Side-chain swaps in a minibinder against Centromere protein P

The target was Centromere protein P from Boreoeutheria, possibly a single domain of it: MLTGFNITHYSKKTEDPTSAEMTEESIKKVLQRHRLSGSCHVVMFQLEFQILEIQNKENLSSVITDLSIVMEPTEYSELNEFVSRAEERRDLFMFFRGLHFFVEWYEYRKRTFKHFKVKSEIFII

The starting binder had 84 residues: SESEESRRELRRRLRAVARAARSGASSAEVAQQLDELLIFLLSKHSDASSLELLIRLIELMVEVQDGDPESLQEAFDEFEREIQ

Structure prediction before any mutation:
């Protein structure tokens, strides 16, 4: 059973700092734009996302502020719906985890129909 | 805790892949082991504090395909430091 991700391109670009004040206790905000292309089995994807790093005096936090996902092929409605939810929630882990399980379930279903009785439990991990 | 146990296991697995790479495992075998590591990370680490781990792993997966041994070792080292 093939479950592999193949990453074909990745780039990261730090954008200009936001207009945070530059005082002794100023908050520094750093935006990073990430672009990632790859595949999981026959599904090809392109991701673009931004990570905002917020650093004040002693705290650092990171959050995804934007997530865009393009996939091929586009005819899998279940996959499209799940991807839209991952974009809406800006949840990169949801995307990778869901794609992995979708591809495993799809390949399993395609190979043999008589094993469909087990299919619902594949998505419970 | 579960998070600490998961990080310890992640570190162990990463070190095994790094040893395989240094011992002459093919790029394809290393890539397969990194894919298994990604699946482990996705199953055990799903919060915001794990985002940098995911990014480091993606960078490592790209370095395996690009084939520069010095850059690859640096990527392994960066990932291990991030697990700390």
């Amino acid at each position: 059973m093939l479950t592999g991700f193949n990453i074909t391109h990745y780039s990261k670009k730090t954008e200009d700092p936001t207009s945070a004040e530059m005082t002794e206790e100023s908050i520094k905000k750093v935006l990073q734009r990430h672009r990632l292309s790859g595949s999981c089995h026959v599904v090809m994807f392109q991701l673009e996302f931004q990570i905002l790093e917020i650093q004040n005096k002693e705290n650092l936090s990171s959050v995804i502020t934007d997530l865009s996902i393009v996939m091929e092929p586009t005819e899998y409605s279940e996959l499209n719906e799940f991807v839209s939810r991952a974009e809406e929630r800006r949840d990169l882990f949801m995307f990778f985890r869901g794609l992995h399980f979708f591809v495993e379930w799809y390949e399993y279903r395609k190979r043999t129909f008589k094993h469909f009785k087990v299919k619902s439990e594949i998505f419970i991990i | 805790s579960e998070s600490e146990e998961s990080r310890r296991e992640l570190r162990r697995r990463l070190r095994a892949v790094a040893r395989a790479a240094r011992s002459g495992a093919s790029s394809a075998e290393v890539a397969q082991q990194l894919d298994e590591l990604l699946i482990f990370l996705l199953s055990k680490h799903s919060d915001a504090s794990s985002l940098e781990l995911l990014i480091r792993l993606i960078e490592l997966m790209v370095e395996v395909q690009d084939g520069d041994p010095e850059s690859l070792q640096e990527a392994f080292d960066e990932f291990e430091r991030e697990i700390q």

All structures and effects on binding described here were computed, and none was measured.

The first mutant was Leu38→Ile/Leu42→Tyr. Leu38 had touched the target's Phe5, and Leu42 its Phe93, Phe96 and Arg97. Should the binder carry both swaps, its affinity was predicted to fall sharply. Tyr42 added a hydrogen bond to the target's His100 but lost the backbone one to Arg97, while Ile38 left Phe5. Neither new shape, it seemed, fitted this aromatic patch as well.

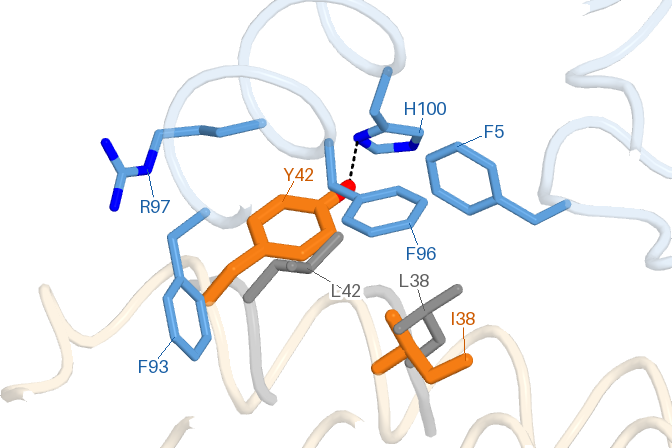
Leu38→Ile/Leu42→Tyr near target Phe5, Phe93, Phe96, Arg97 and His100, with old side chains gray, new ones orange and target residues blue. Only one of the repeated predictions is pictured each time, with dashes for its possible hydrogen bonds; the discussion ignores those that don't recur across predictions.

Leu42→Ile/Ile55→Pro also altered Ile55, which had rested on the target's His34, Phe49 and Ile51. When these swaps were applied, modelled binding weakened. Ile42 kept leucine's contacts and added Phe5, but Pro55 retained only His34. Proline probably cost both packing and regularity in the third helix.

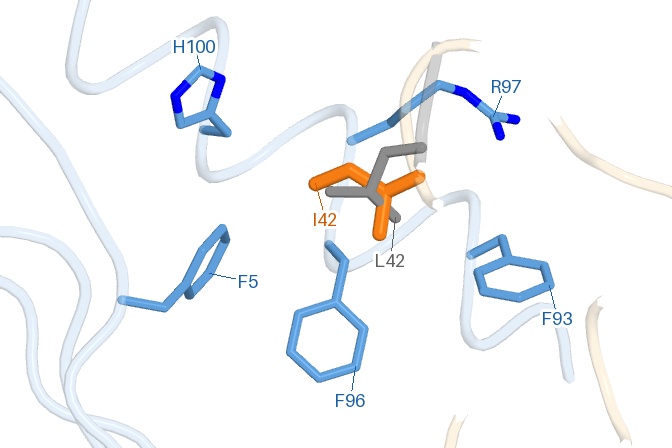
Leu42→Ile beside target Phe5, Phe93, Phe96, Arg97 and His100.

In Asp35→Phe/Ile39→Thr, the aspartate had touched target Gly4 and hydrogen-bonded to the Phe5 backbone, while the isoleucine had met Phe5 and His100. If so engineered, the binder was expected to be a looser partner. Phe35 lay against Phe5 but could not replace the hydrogen bond, and Thr39 reached only His100. Either loss may have mattered.

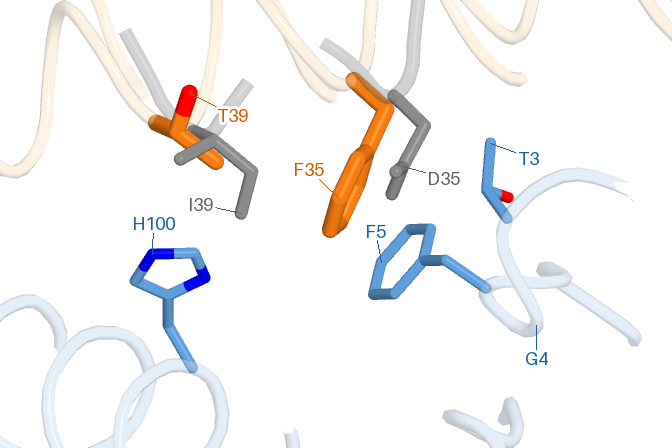
Asp35→Phe/Ile39→Thr with target Thr3, Gly4, Phe5 and His100.

Leu51→Tyr/Glu59→Met replaced a leucine lying on target Ile51 and Ile64, and a glutamate that touched Tyr10 and formed a salt bridge with Lys12. With this pair, predicted binding weakened greatly. Tyr51 exchanged the target's Ile51 for Phe93, and Met59 kept only Tyr10. A bulky ring and a missing charge were both plausible causes.

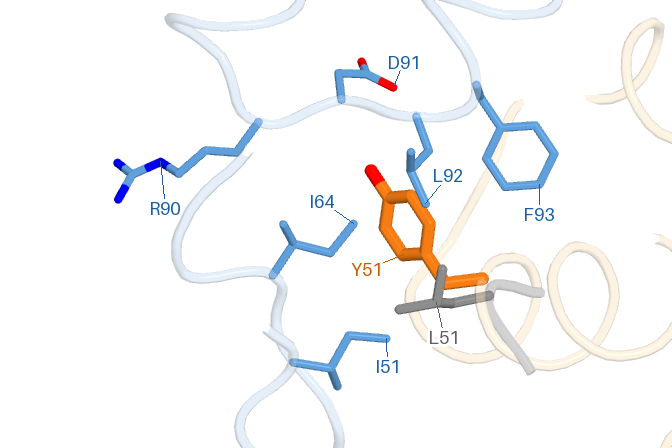
Leu51→Tyr near target Ile51, Ile64, Leu92 and Phe93.

Asp35→Lys/Glu59→Lys reversed the charges facing the target's Phe5 backbone and Lys12. Should the binder carry both lysines, its computed affinity would drop steeply. No reliable binding arrangement emerged. Lysine cannot accept a hydrogen bond as aspartate does, and at position 59 it presumably repelled Lys12.

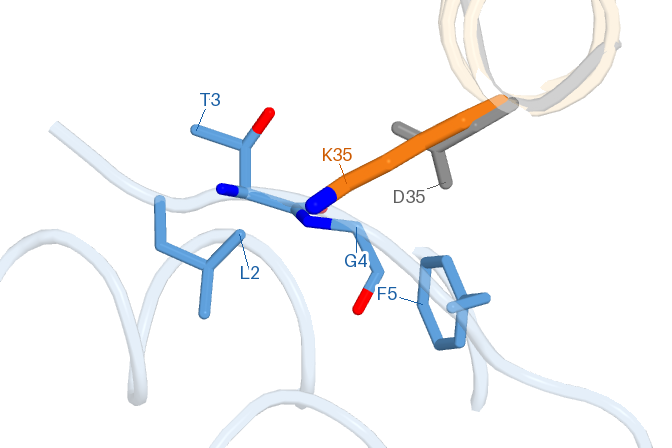
Asp35→Lys near target Gly4 and Phe5, laid onto the earlier design's pose.

Leu51→Ala/Ile58→Val shortened two residues, the first contacting target Ile51 and Ile64, the second Tyr10, Leu36 and Phe96. When both were trimmed, the predicted association became far weaker. The binder could not be placed with confidence, perhaps because too little hydrophobic surface remained to seat its third helix.

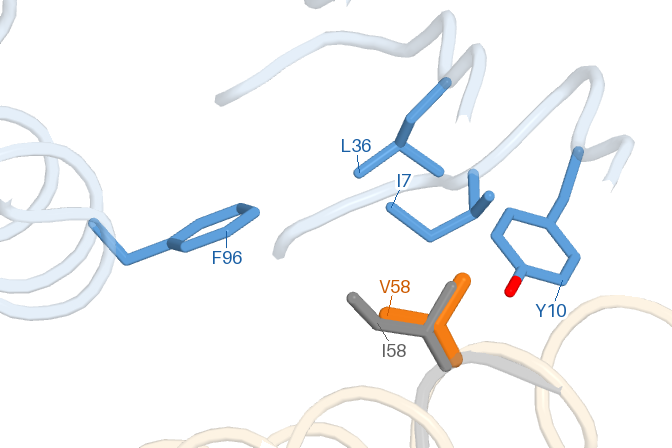
Ile58→Val near target Ile7, Tyr10, Leu36 and Phe96, laid onto the earlier design's pose.

Ser50→Asp/Leu51→Lys put charges where serine had met target Phe93 and leucine the two target isoleucines. If given these charges, the binder was predicted to be a much looser partner. It docked differently, with Lys51 on the target's Ile7 and His9 and Asp50 lacking a lasting contact. The original hydrophobic site probably disfavored buried charge.

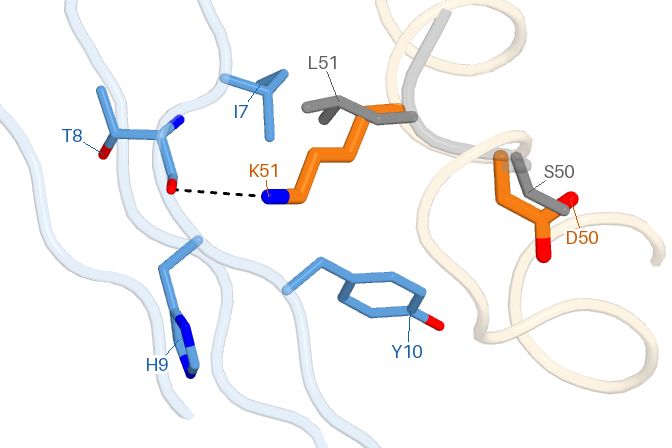
Ser50→Asp/Leu51→Lys with target Ile7, Thr8, His9 and Tyr10, the old binder laid onto the new pose.

Leu42→Ile/Glu52→Arg changed the leucine on target Phe93, Phe96 and Arg97, and a glutamate close to the like-charged target Glu53. With these swaps, predicted binding improved, and the mutant replaced the starting binder as the working design. Ile42 preserved leucine's contacts. Arg52 formed a salt bridge with Glu53 and touched the target's Leu60 and Ser62, while binder Leu51 gained Ser62 and Val63. Relief of charge repulsion was a likely contributor, although neither swap was tested alone.

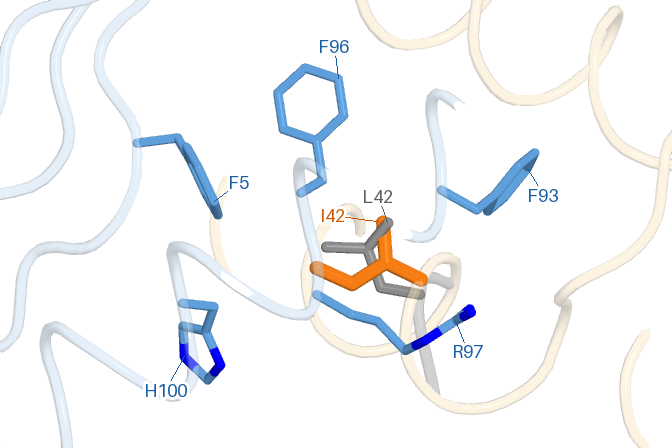
Leu42→Ile among target Phe5, Phe93, Phe96, Arg97 and His100.

Leu51→Ala/Ile58→Val was then repeated on this background, where Leu51 covered target Ile51, Ser62, Val63 and Ile64, and Ile58 met Tyr10 and Leu36. Should the working design carry the pair, its affinity was expected to fall. Val58 kept both partners, but Ala51 only grazed the target, suggesting that position 51 needed a longer side chain.

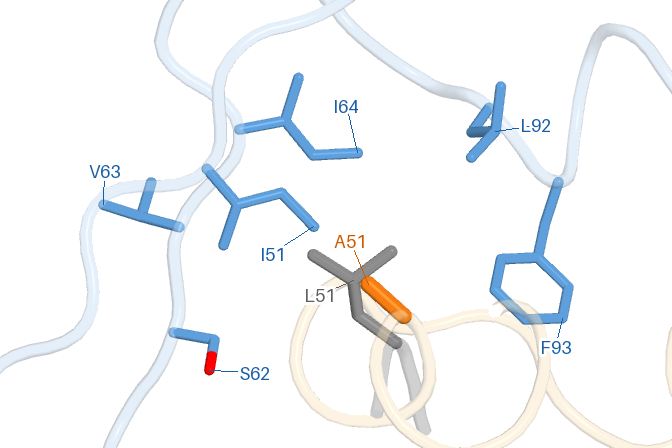
Leu51→Ala near target Ile51, Ser62, Val63, Ile64, Leu92 and Phe93.

Arg52→Tyr/Ile58→Leu replaced the arginine paired with target Glu53 and the isoleucine on Tyr10 and Leu36. When this was applied, modelled binding persisted about unchanged, and the working design was kept. Tyr52 made no stable contact, while Leu58 touched the target's Ile7, Tyr10 and Phe96. Either the new packing offset the lost salt bridge, or removing Glu52 had mattered more than adding arginine.

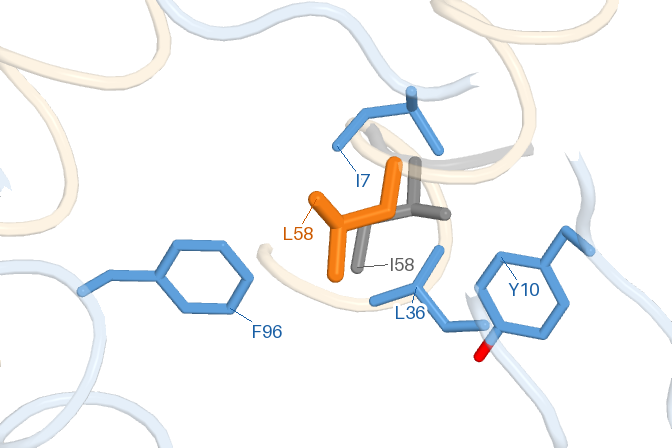
Ile58→Leu with target Ile7, Tyr10, Leu36 and Phe96.

Ile42→Glu/Ile55→Tyr altered one isoleucine on target Phe93, Phe96 and Arg97 and another on His34, Phe49 and Ile51. If built this way, the binder was computed to be a far looser partner. Its placement was uncertain. A carboxylate among phenylalanines may have been costly, and tyrosine may have crowded the target's strands.

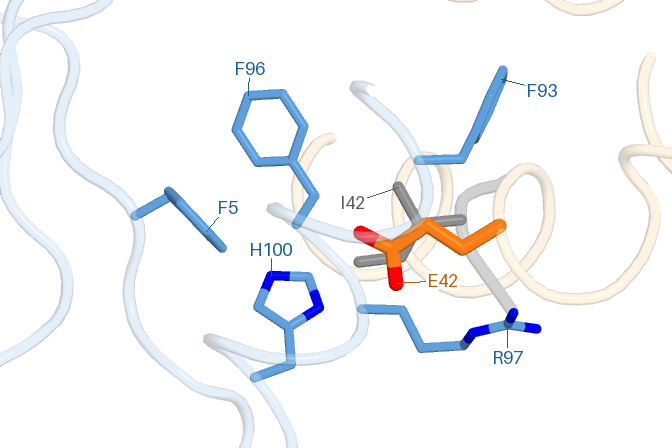
Ile42→Glu near target Phe5, Phe93, Phe96, Arg97 and His100.

In Leu60→Val/Val62→Ala, the binder's Leu60 had no regular contact, whereas its Val62 had rested on target Ile7 and Tyr10. With both shortened, predicted binding improved, and this mutant became the working design. Val60 stayed clear and Ala62 only brushed the target. Elsewhere, binder Ile39 gained Phe5, Ile58 regained Phe96 and Glu59 hydrogen-bonded to Tyr10, although Ile55 lost His34 and Gln65 its bond to Ile7. Less bulk may have let the helix settle differently, but the contacts gave no clear explanation.

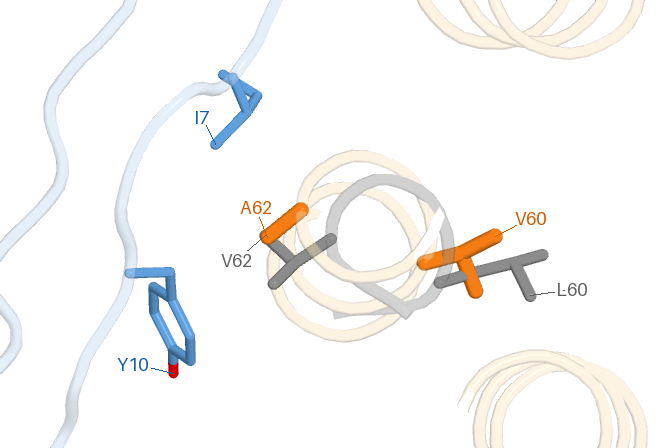
Leu60→Val/Val62→Ala with target Ile7 and Tyr10.

Leu54→Ala/Gln65→Val changed a leucine set against target Leu92, Phe93 and Phe96, and a glutamine just reaching Asn6 and Ile7. Should the binder carry these swaps, its predicted affinity would decline. Ala54 retained only Phe93, and Val65 remained peripheral, so lost packing at position 54 seemed the likelier cause.

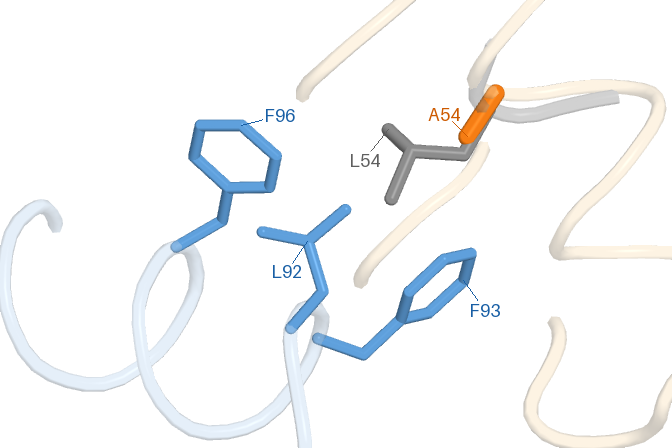
Leu54→Ala facing target Leu92, Phe93 and Phe96.

Leu38→Ala/Leu54→Met changed that same leucine along with Leu38, which now lay on target Phe5 and Phe96. When both swaps were applied, the modelled interaction weakened. Ala38 scarcely reached Phe5, and Met54 held the target's Phe93 and Phe96 but missed Leu92. Both sites probably lost some hydrophobic fit.

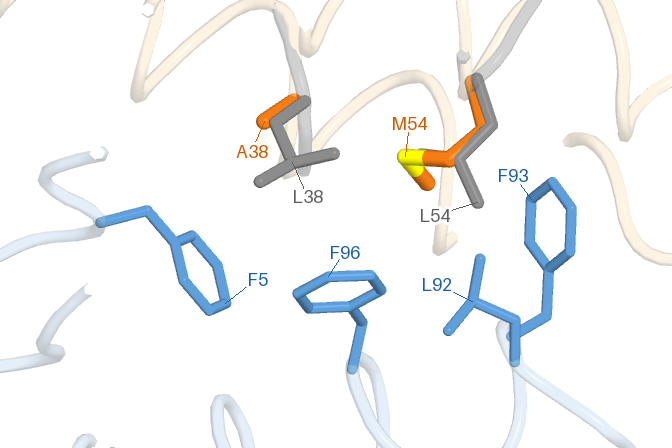
Leu38→Ala/Leu54→Met with target Phe5, Leu92, Phe93 and Phe96.

Ala28→Asp/Leu54→Val combined a position without lasting target contact with the leucine on target Leu92, Phe93 and Phe96. If these were introduced, the target was expected to find the binder a looser partner. Asp28 stayed off the interface, and Val54 missed Leu92, as alanine and methionine had. Leucine's length and branching thus appeared to suit this site.

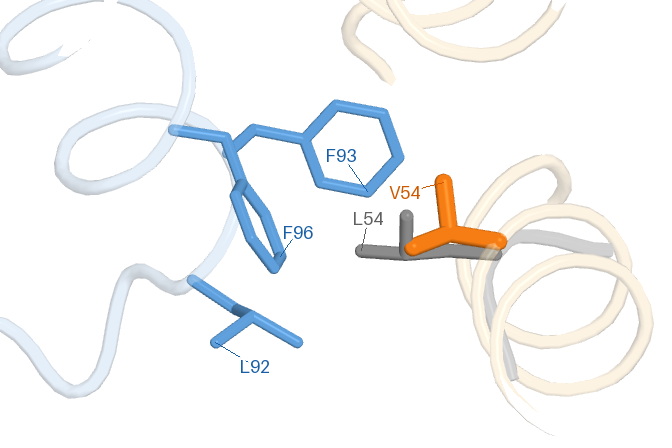
Leu54→Val beside target Leu92, Phe93 and Phe96.

Leu38→Val/Met61→Arg replaced two neighbors of target Phe5, the leucine also touching Phe96 and the methionine Ile7. With this pair, predicted binding weakened severely. Arg61 kept methionine's partners and hydrogen-bonded to the Phe5 backbone, but Val38 only grazed target Leu2, and binder Asp35 and Ile39 both lost Phe5. The grip on the target's N-terminal segment had apparently been rearranged.

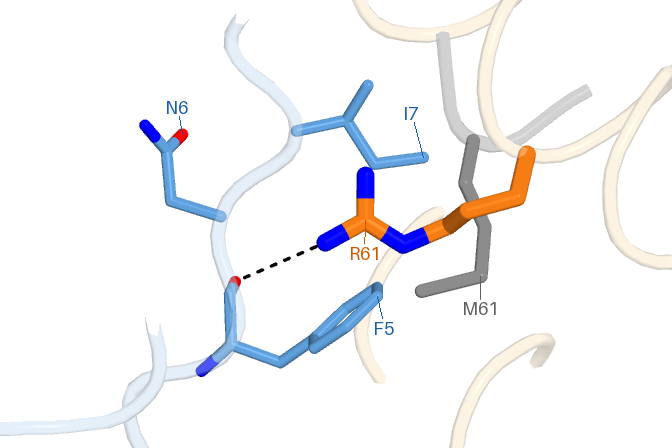
Met61→Arg with target Phe5, Asn6 and Ile7.

Ile58→Glu/Gln65→Leu changed the isoleucine amid target Tyr10, Leu36 and Phe96, and the glutamine near Asn6 and Ile7. Should the binder carry both, its affinity was predicted to fall greatly. No dependable complex was obtained, plausibly because glutamate brought a charge into a hydrophobic pocket.

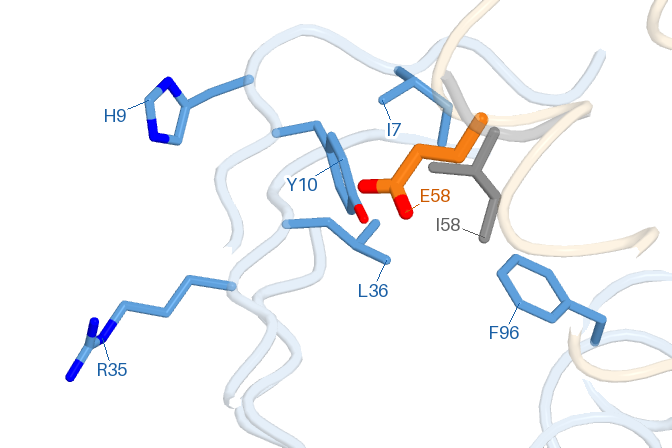
Ile58→Glu near target Ile7, Tyr10, Leu36 and Phe96, laid onto the earlier design's pose.

The best design overall carried Leu42→Ile/Glu52→Arg/Leu60→Val/Val62→Ala and was predicted to bind better than the starting binder, through a confidently modelled interface: SESEESRRELRRRLRAVARAARSGASSAEVAQQLDELLIFLISKHSDASSLRLLIRLIEVMAEVQDGDPESLQEAFDEFEREIQ

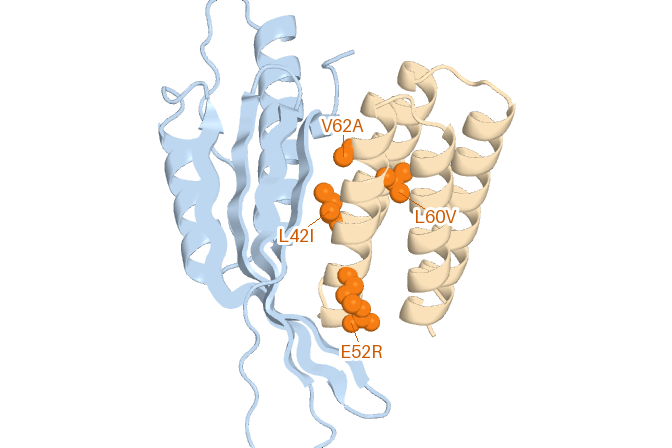
The final complex, with the target pale blue, the binder pale orange and side chains differing from the start as orange spheres.

The predictions favored medium-sized aliphatic side chains across the binder's second and third helices. Leu38, Ile39 and Met61 gathered around target Phe5, while Ile42 and Leu54 covered the helix bearing Phe93 and Phe96. Leu51 and Ile55 lay on the strands around target Ile51, and Ile58 sat among Tyr10, Leu36 and Phe96, where leucine also appeared acceptable.

At the edges, the models favored Asp35 for the target's Phe5 backbone, Glu59 for Tyr10 and Lys12, and room for a small residue at binder position 62. Position 52 seemed best without a negative charge near target Glu53, though the final model showed Arg52 on target Leu60 and Ser62 without the salt bridge. Since swaps came in pairs, these individual preferences remained inferences. The predictions argued against charge at binder positions 42, 51 and 58, tyrosine at 42, 51 and 55, proline at 55, and shortening the leucines at 38, 51 and 54.